# Substitutions in a minibinder against an Ecp2 effector domain protein

The target was an Ecp2 effector protein domain-containing protein from Eurotiomycetidae.

Target sequence: MFNKVLFAAALIGFTLASPLPLDDKTPLARRASVPADDACMVKDAFGFNNVEVYATKESMPIDQVCGQGYLDNFRGRCGVISDWGCMFVDENVNKVEEKEKNEDRIMGAKMTFKTQVFCSASDIMAAMGAASAADGKKPSSCIESEKWMLP

Starting minibinder: MKRFKVSELSPSQQKRMKKFWEEVLNNPEKLEKLDSGPFDVDIIKEDGKFYLYIYVVDGDDEEIVFEGELN

In silico complex, binder last:
């Protein structure tokens, strides 16, 4: 009856909610910084891909809604998108609130979402190129590590 | 209970998973459900067989959109 639902709930419950107590230690970690140019990361997770995209202000102008054009293109290439988020970020990848008051801090937009596993890095890059305000601008490859996502 | 990555499946199981995703994405009712909230996916092994579950989360509730055997 509910094996699948119970199994999924059990998996979520089994994360223990005791993840890393180290994540609140600030001076021990290198400070995150934005990539120099448009970038993407596609990481295979359990049954789906975690995707993270960075678009410079040339590709994602700050006078537009965050991710304008990007979500539709990701949906067009990958079919479904889950857990969509977009934020304008400063040089340390911190969210910049009230962009109209803080435009000088904004370096670009960070977008995060899930896709089905057969949405490839090539699909992500093609979608970025189609969405970019900078006439097809896109990264030449996506990375499979989370180095640039860190704090 | 162990959750599996796609890379841990055989090539034939991966092909079957891809066909299941194509079926889901070509079904307007299922696609609408997947767009209505966060979706999640599990690949599990039970009694020597691999199974695919695609579901949406709505608060405390979960609704299975697709389930199928990958063998």
């Amino acid at each position: 009856m509910f094996n699948k639902v119970l199994f999924a709930a059990a998996l979520i419950g089994f994360t223990l909610a005791s993840p890393l107590p180290l994540d609140d230690k600030t001076p021990l970690a290198r400070r995150a910084s934005v990539p120099a140019d448009d970038a993407c990361m596609v990481k295979d997770a359990f049954g789906f891909n975690n995707v993270e995209v960075y678009a410079t202000k040339e590709s994602m102008p700050i006078d537009q809604v965050c991710g304008q054009g990007y979500l539709d293109n990701f949906r067009g290439r990958c079919g479904v998108i889950s857990d969509w988020g977009c934020m304008f970020v400063d040089e340390n990848v911190n969210k910049v609130e009230e962009k109209e008051k803080n435009e000088d801090r904004i370096m670009g937009a960070k977008m995060t979402f899930k896709t089905q596993v057969f949405c490839s890095a090539s699909d992500i890059m093609a979608a970025m190129g189609a969405a970019s305000a900078a006439d097809g601008k896109k990264p030449s490859s996506c990375i499979e590590s989370e180095k640039w996502m860190l704090p | 209970m162990k959750r599996f990555k796609v890379s841990e499946l055989s090539p034939s199981q991966q092909k079957r998973m891809k066909k299941f995703w194509e079926e889901v994405l070509n079904n307007p009712e299922k696609l609408e459900k997947l767009d209505s909230g966060p979706f999640d996916v599990d690949i599990i092994k039970e009694d020597g067989k691999f199974y695919l579950y695609i579901y949406v989360v709505d608060g405390d509730d979960e609704e299975i959109v697709f389930e199928g055997e990958l063998n």

All structures and binding effects described here were inferred by computation, not observed in experiments.

## Leu25Val and Asp40Ser

The predicted effect of Leu25Val with Asp40Ser on binding was negligible. In the binder's first helix, Leu25 had rested against target Gly79 and Val80, whereas the shorter valine only grazed Val80. Position 40, in the binder's first strand, stayed peripheral. Although the pose shifted, the starting design remained the baseline.

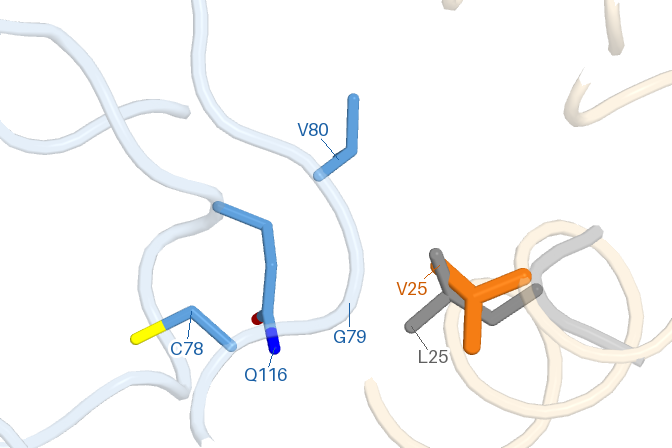
Leu25Val near target Gly79 and Val80, with the old side chain gray, the new one orange and target residues blue. In every panel, a dashed line is a polar contact in that particular model; some don't hold up in repeat predictions, and the text doesn't count them.

## Met17Leu and Asp35Glu

For Met17Leu with Asp35Glu, the computed effect on affinity was beneficial. In the binder's second helix, Asp35 had lacked a steady partner. Glu35 formed a salt bridge with target Arg75, packed against Val80 and hydrogen-bonded to the Ile81 backbone, probably thanks to its extra methylene. Binder Leu17 kept target Phe118 but lost Val117. Neither substitution was tested alone, and both entered the baseline.

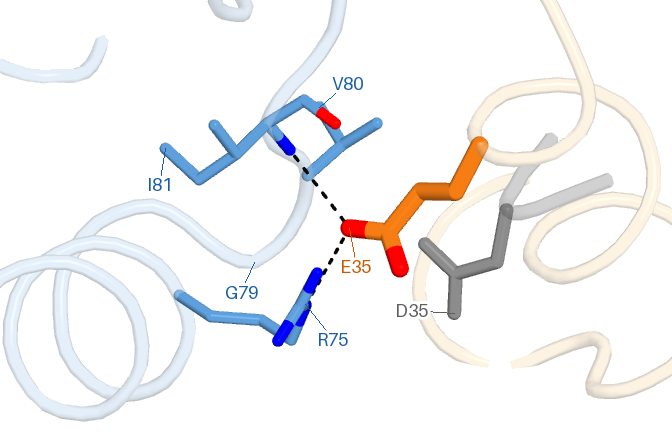
Asp35Glu beside target Arg75, Val80 and Ile81.

## Leu34Tyr and Asp40Asn

Once Leu34Tyr and Asp40Asn were made, the binder was expected to grip far more loosely than the baseline. Its second-helix Leu34 had packed against target Val80, while position 40 had brushed target Phe48. The design could not be placed reliably, so no new contacts explained the loss.

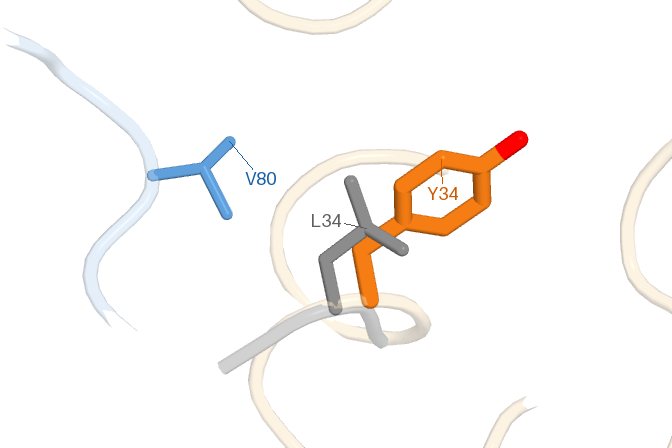
Leu34Tyr beside target Val80.

## Leu25Arg and Glu35Ala

The modelled verdict on Leu25Arg with Glu35Ala was detrimental. Alanine gave up all the glutamate's contacts, including the salt bridge to target Arg75. Arginine traded leucine's packing against target Gly79, Val80 and Gln116 for glancing contacts. Either loss could have outweighed gains elsewhere, such as a backbone hydrogen bond to target Asp44.

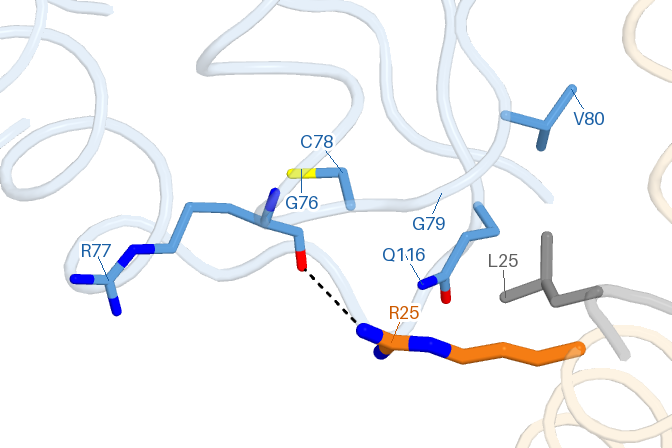
Leu25Arg near target Gly76, Arg77, Val80 and Gln116.

## Asp40Asn and Lys45Glu

Asp40Asn with Lys45Glu seemed to help predicted binding, and this design became the baseline. Both sat in the binder's first strand. Asn40 added a faint touch on target Lys114, while position 45 had no steady contact before or after. Binder Lys5 gained packing against target Asp44, but the local contacts did not explain the improvement.

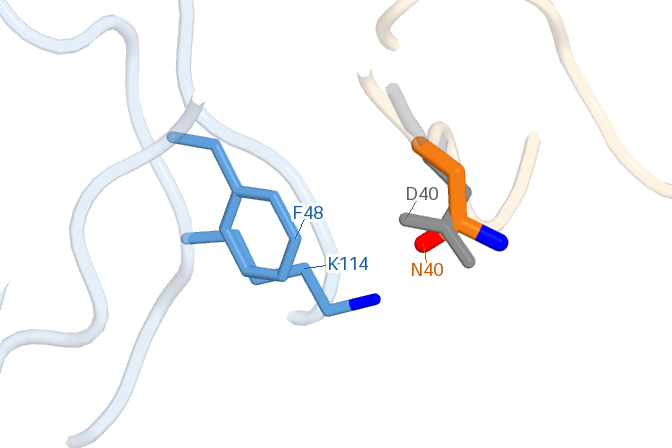
Asp40Asn beside target Phe48 and Lys114.

## Leu17Glu and Glu35Asn

After Leu17Glu and Glu35Asn, predicted affinity was far lower, and no dependable pose emerged. The first put a charge where leucine had met the ring of target Phe118. The second left a shorter, neutral side chain unable to form a salt bridge with target Arg75. Both were plausible causes.

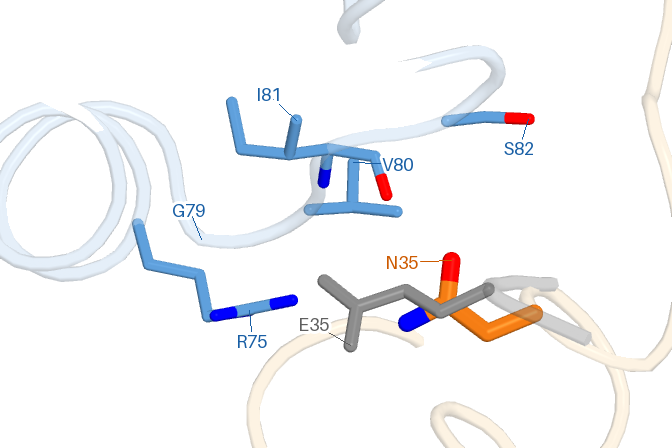
Glu35Asn, laid onto the earlier pose, near target Arg75 and Ile81.

## Phe4Met, Glu35His, Pro38Thr and Asn40Met

The computed effect of Phe4Met, Glu35His, Pro38Thr and Asn40Met on binding was strongly unfavorable. Binder His35 lay against target Val80 without the glutamate's links to Arg75 and Ile81. Thr38, in a binder loop, gained a hydrogen bond to target Asp83, but backbone bonds to Ser82 and Lys114 disappeared. Both methionines stayed marginal. The new bond apparently could not repay the losses.

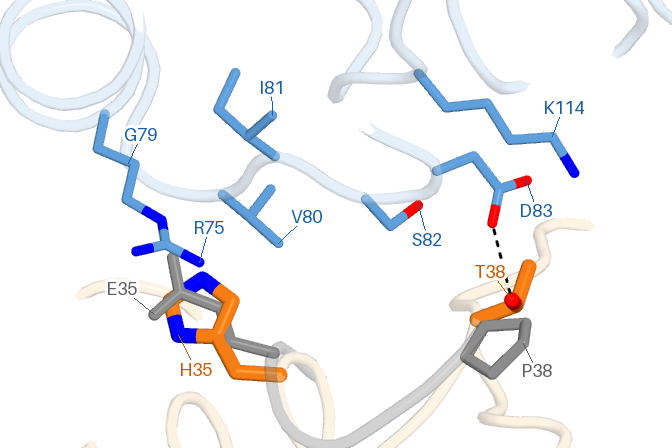
Glu35His and Pro38Thr near target Arg75, Val80 and Asp83, with the old binder laid onto the new pose.

## Arg3Glu and Glu35Arg

For Arg3Glu with Glu35Arg, the expected effect on affinity was severely detrimental. Binder Glu3 packed more fully against target Phe46 than arginine had. Binder Arg35 found the backbone of target Gly79 but lost Arg75 and Ile81, and a backbone bond to target Ser82 went too. Reversing the charge at position 35 probably replaced attraction with repulsion.

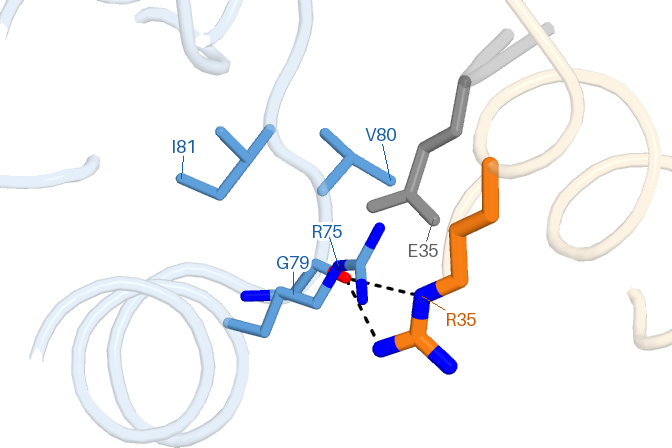
Glu35Arg near target Arg75 and Gly79.

## Phe4Tyr and Glu35Asp

With Phe4Tyr and Glu35Asp in place, the binder was predicted to hold on more loosely than the baseline. Its Tyr4, like phenylalanine, only skimmed target Phe46 and Gly47. Its Asp35 kept the negative charge yet lost the bonds to target Arg75 and Ile81, suggesting that reach mattered as well as charge.

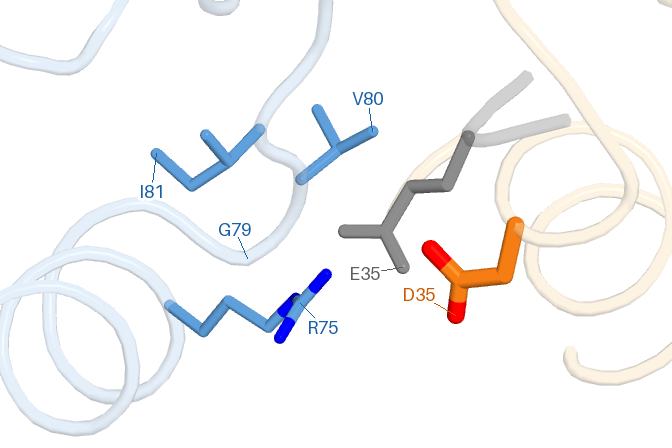
Glu35Asp near target Arg75, Val80 and Ile81.

## Arg3Gly, Leu31Ile, Pro38Gln and Ile43Met

The design with Arg3Gly, Leu31Ile, Pro38Gln and Ile43Met was computed to be worse. Binder Gln38 hydrogen-bonded to target Asp83, but Ile31 in the second helix lost leucine's packing against target Val80. Binder positions 3 and 43 stayed marginal, and packing against target Phe46 and Phe48 thinned elsewhere. Lost nonpolar contact may have outweighed the polar gain.

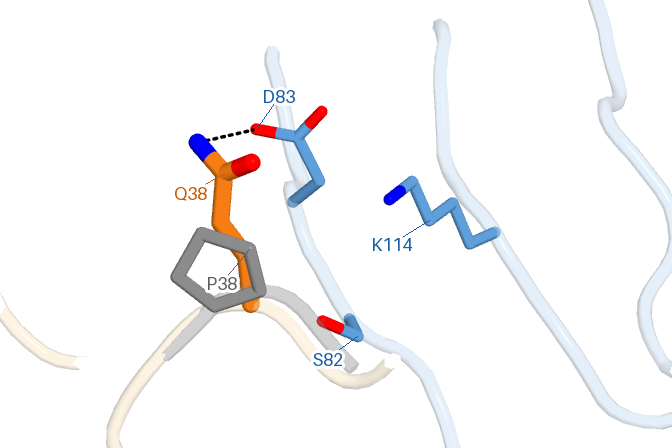
Pro38Gln beside target Ser82 and Asp83.

## Leu34Tyr and Asn40Tyr

Leu34Tyr with Asn40Tyr appeared to hurt predicted binding badly, leaving the pose uncertain. Large rings replaced a leucine against target Val80 and an asparagine near target Phe48 and Lys114. Crowding was possible, but could not be assigned to either tyrosine.

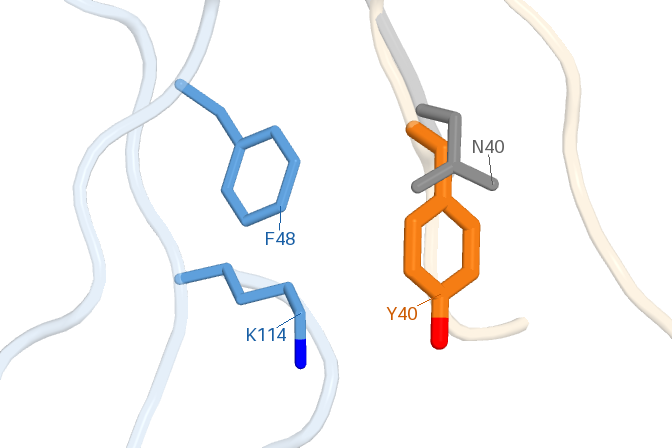
Asn40Tyr near target Phe48 and Lys114.

## Lys18Glu and Phe39Pro

After Lys18Glu and Phe39Pro, modelled affinity was much lower. Binder Glu18 still leaned on target Phe118. In the binder's first strand, Phe39 had contacted target Phe48, Val80, Ser82, Lys114 and Thr115. Proline lost Val80, Thr115 and the backbone hydrogen bond to Lys114. Lacking both an aromatic ring and a backbone NH, it was the likelier cause.

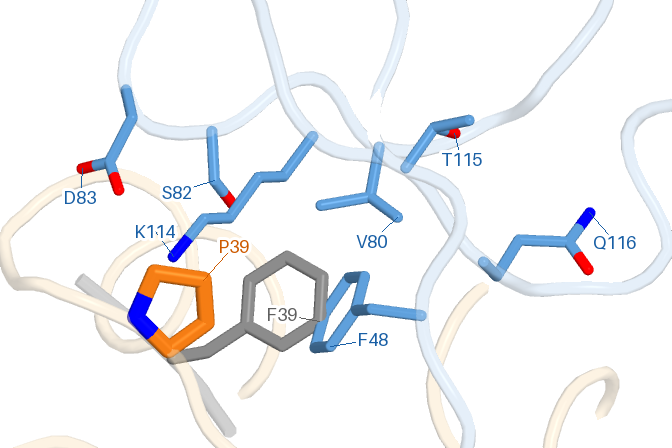
Phe39Pro among target Phe48, Val80, Lys114 and Thr115.

## Phe4Ile and Phe39Lys

The predicted effect of Phe4Ile with Phe39Lys on binding was highly unfavorable, and no trustworthy pose was found. Binder Phe4 had hardly met the target, so suspicion fell mainly on the flexible, charged lysine replacing a ring between target Phe48 and Val80.

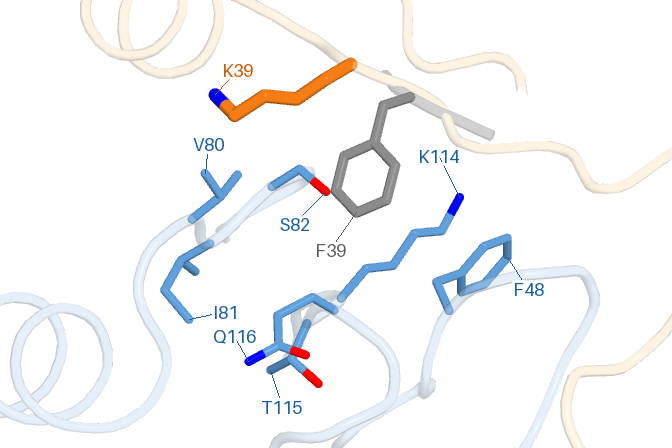
Phe39Lys near target Phe48, Val80 and Lys114.

## Trp21Leu and Leu25Arg

For Trp21Leu with Leu25Arg, the computed effect on affinity was very detrimental. These first-helix residues had covered target Gln116 and Phe118 through tryptophan, and Gly79, Val80 and Gln116 through leucine. Shrinking one and charging the other probably spoiled that hydrophobic face, though no reliable pose showed how.

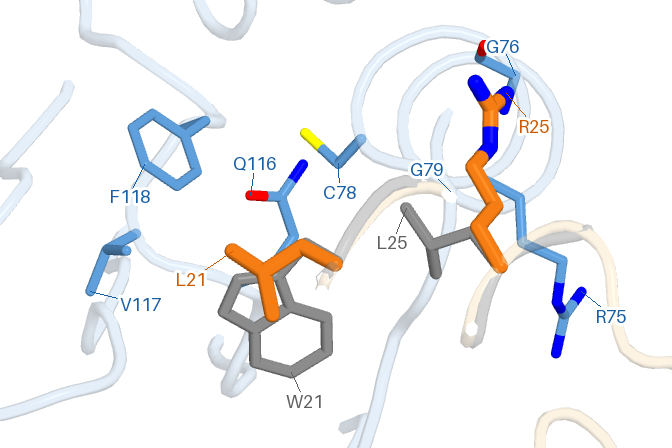
Trp21Leu and Leu25Arg, laid onto the earlier pose, near target Gly79, Gln116 and Phe118.

## Gly37Ser and Ile54Val

Once Gly37Ser and Ile54Val were made, the binder was expected to grip more tightly, and both joined the baseline. Its Ser37 kept glycine's backbone hydrogen bond to target Ser82, and binder Leu34 added another, although binder Leu25 lost target Gln116. Position 54, in the binder's second strand, made no steady contact either way. Serine may have steadied the loop, but its contribution was not isolated.

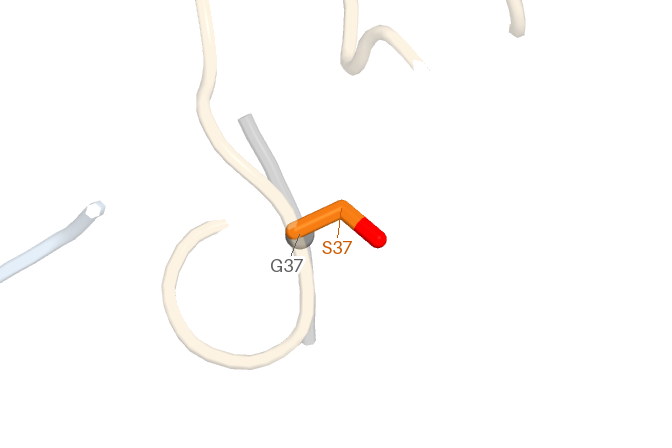
Gly37Ser, with no target residue close enough to be drawn.

## Val6Trp and Phe39Asn

The modelled verdict on Val6Trp with Phe39Asn was strongly detrimental, with no credible pose. In a binder loop, Val6 had packed against target Val117 and Phe118 and made a backbone hydrogen bond to Asp44. Tryptophan may have been too bulky there, while asparagine offered little of phenylalanine's nonpolar surface.

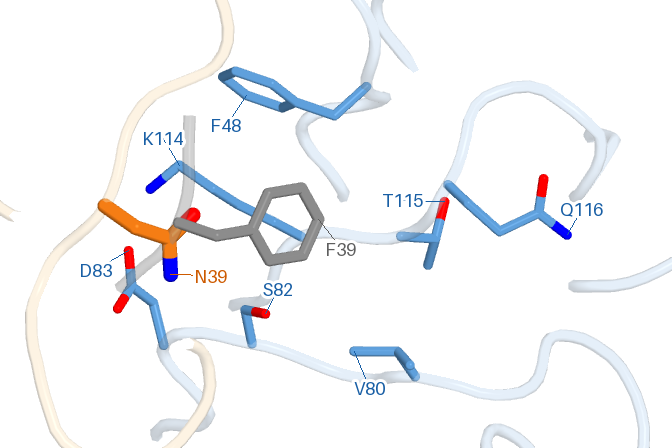
Phe39Asn near target Phe48, Ser82 and Lys114.

## Val6Met, Leu25Thr, Phe39Asn and Val41Leu

Val6Met, Leu25Thr, Phe39Asn and Val41Leu together seemed to hurt predicted binding greatly. All altered binder packing residues, including Val41, which had lain against target Gly47 and Phe48. The pose was unresolved, but a large loss again accompanied removal of the binder's Phe39 ring.

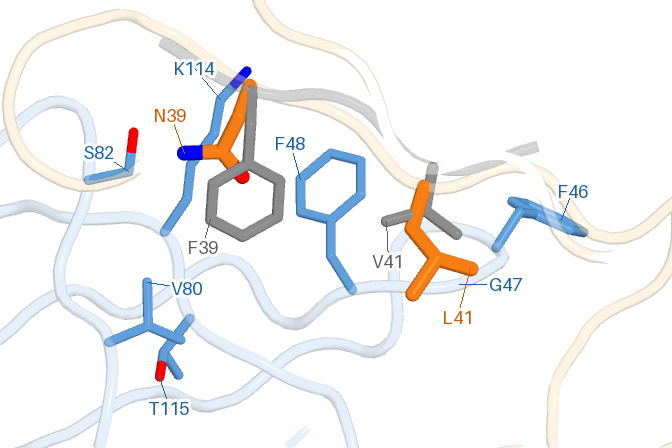
Phe39Asn and Val41Leu, laid onto the earlier pose, near target Gly47, Phe48 and Lys114.

## Glu35His and Asn40Tyr

After Glu35His and Asn40Tyr, computed affinity was far lower. Binder His35 kept packing against target Val80 and Ile81, and binder Tyr40 made fuller contact with target Phe48 and Lys114. However, the salt bridge to target Arg75 and the hydrogen bonds to Ile81 and Lys114 vanished. Packing apparently could not replace these polar links.

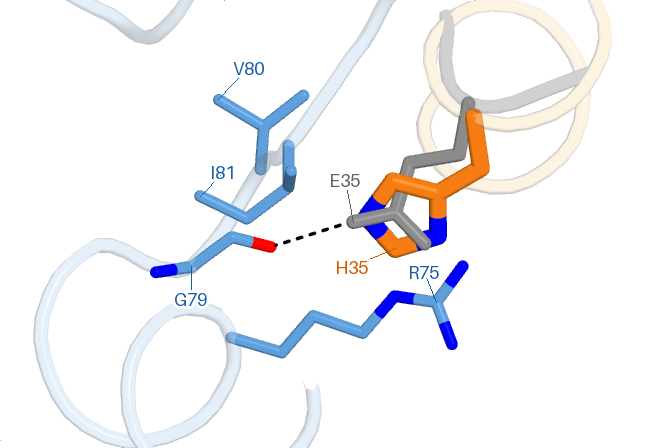
Glu35His near target Arg75 and Ile81, with the old binder laid onto the new pose.

## Phe4Val, Leu25Ala, Leu34Tyr and Gly59Asp

The predicted effect of Phe4Val, Leu25Ala, Leu34Tyr and Gly59Asp on binding was favorable, and all were kept. Binder Ala25 and Tyr34 touched the target less than the leucines had, while binder Trp21 gained packing against target Val80. In the binder's loops, Val4 stayed marginal and Asp59 had no steady partner. Binder positions 6 and 34 lost backbone bonds to the target, so the contacts explained the gain poorly.

Leu34Tyr had appeared in two much poorer designs, which suggested that its effect depended on context. Perhaps the smaller Ala25 made room for it.

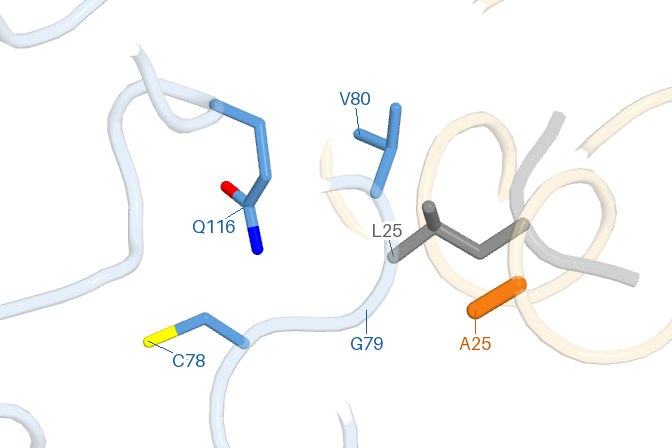
Leu25Ala near target Gly79, Val80 and Gln116.

## The resulting design

This last design was the best overall, with far better predicted binding than the start. It carried Phe4Val, Met17Leu, Leu25Ala, Leu34Tyr, Asp35Glu, Gly37Ser, Asp40Asn, Lys45Glu, Ile54Val and Gly59Asp.

Final sequence: MKRVKVSELSPSQQKRLKKFWEEVANNPEKLEKYESSPFNVDIIEEDGKFYLYVYVVDDDDEEIVFEGELN

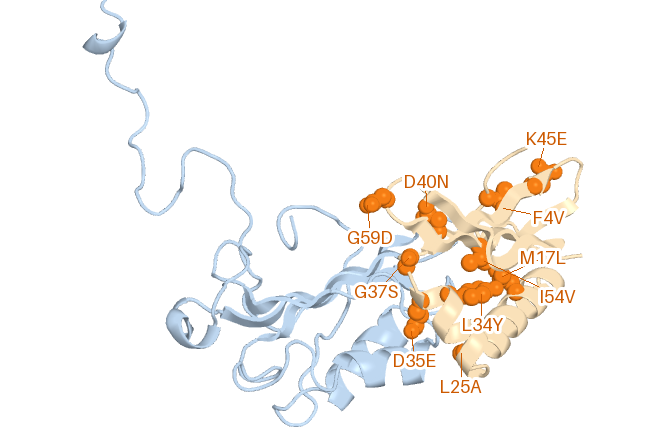
The final complex, with the target pale blue, the binder pale orange and side chains that differ from the start as orange spheres.

## What this target wanted from a binder

The predictions favored glutamate at binder position 35, with the charge and length to reach target Arg75 and the Ile81 backbone. They also favored phenylalanine at position 39, packed against target Phe48, Val80 and Thr115, with its backbone bonded to Ser82 and Lys114.

Nonpolar packing surrounded these anchors. Binder Val6, Leu17 and Trp21 gathered around target Phe118, binder Trp21 and Leu31 covered target Val80, and binder Val41 lay over target Gly47 and Phe48. Binder Lys5 added a salt bridge to target Asp44, while position 25 could be small.

Because substitutions always came in groups, the warnings remained inferences. The predictions disfavored designs with alanine, aspartate, asparagine, histidine or arginine at binder position 35, or proline, lysine or asparagine at 39. The same held for glutamate at 17, leucine at 21 and arginine at 25. They favored preserving the anchors and their surrounding packing over trading them for a hydrogen bond to target Asp83.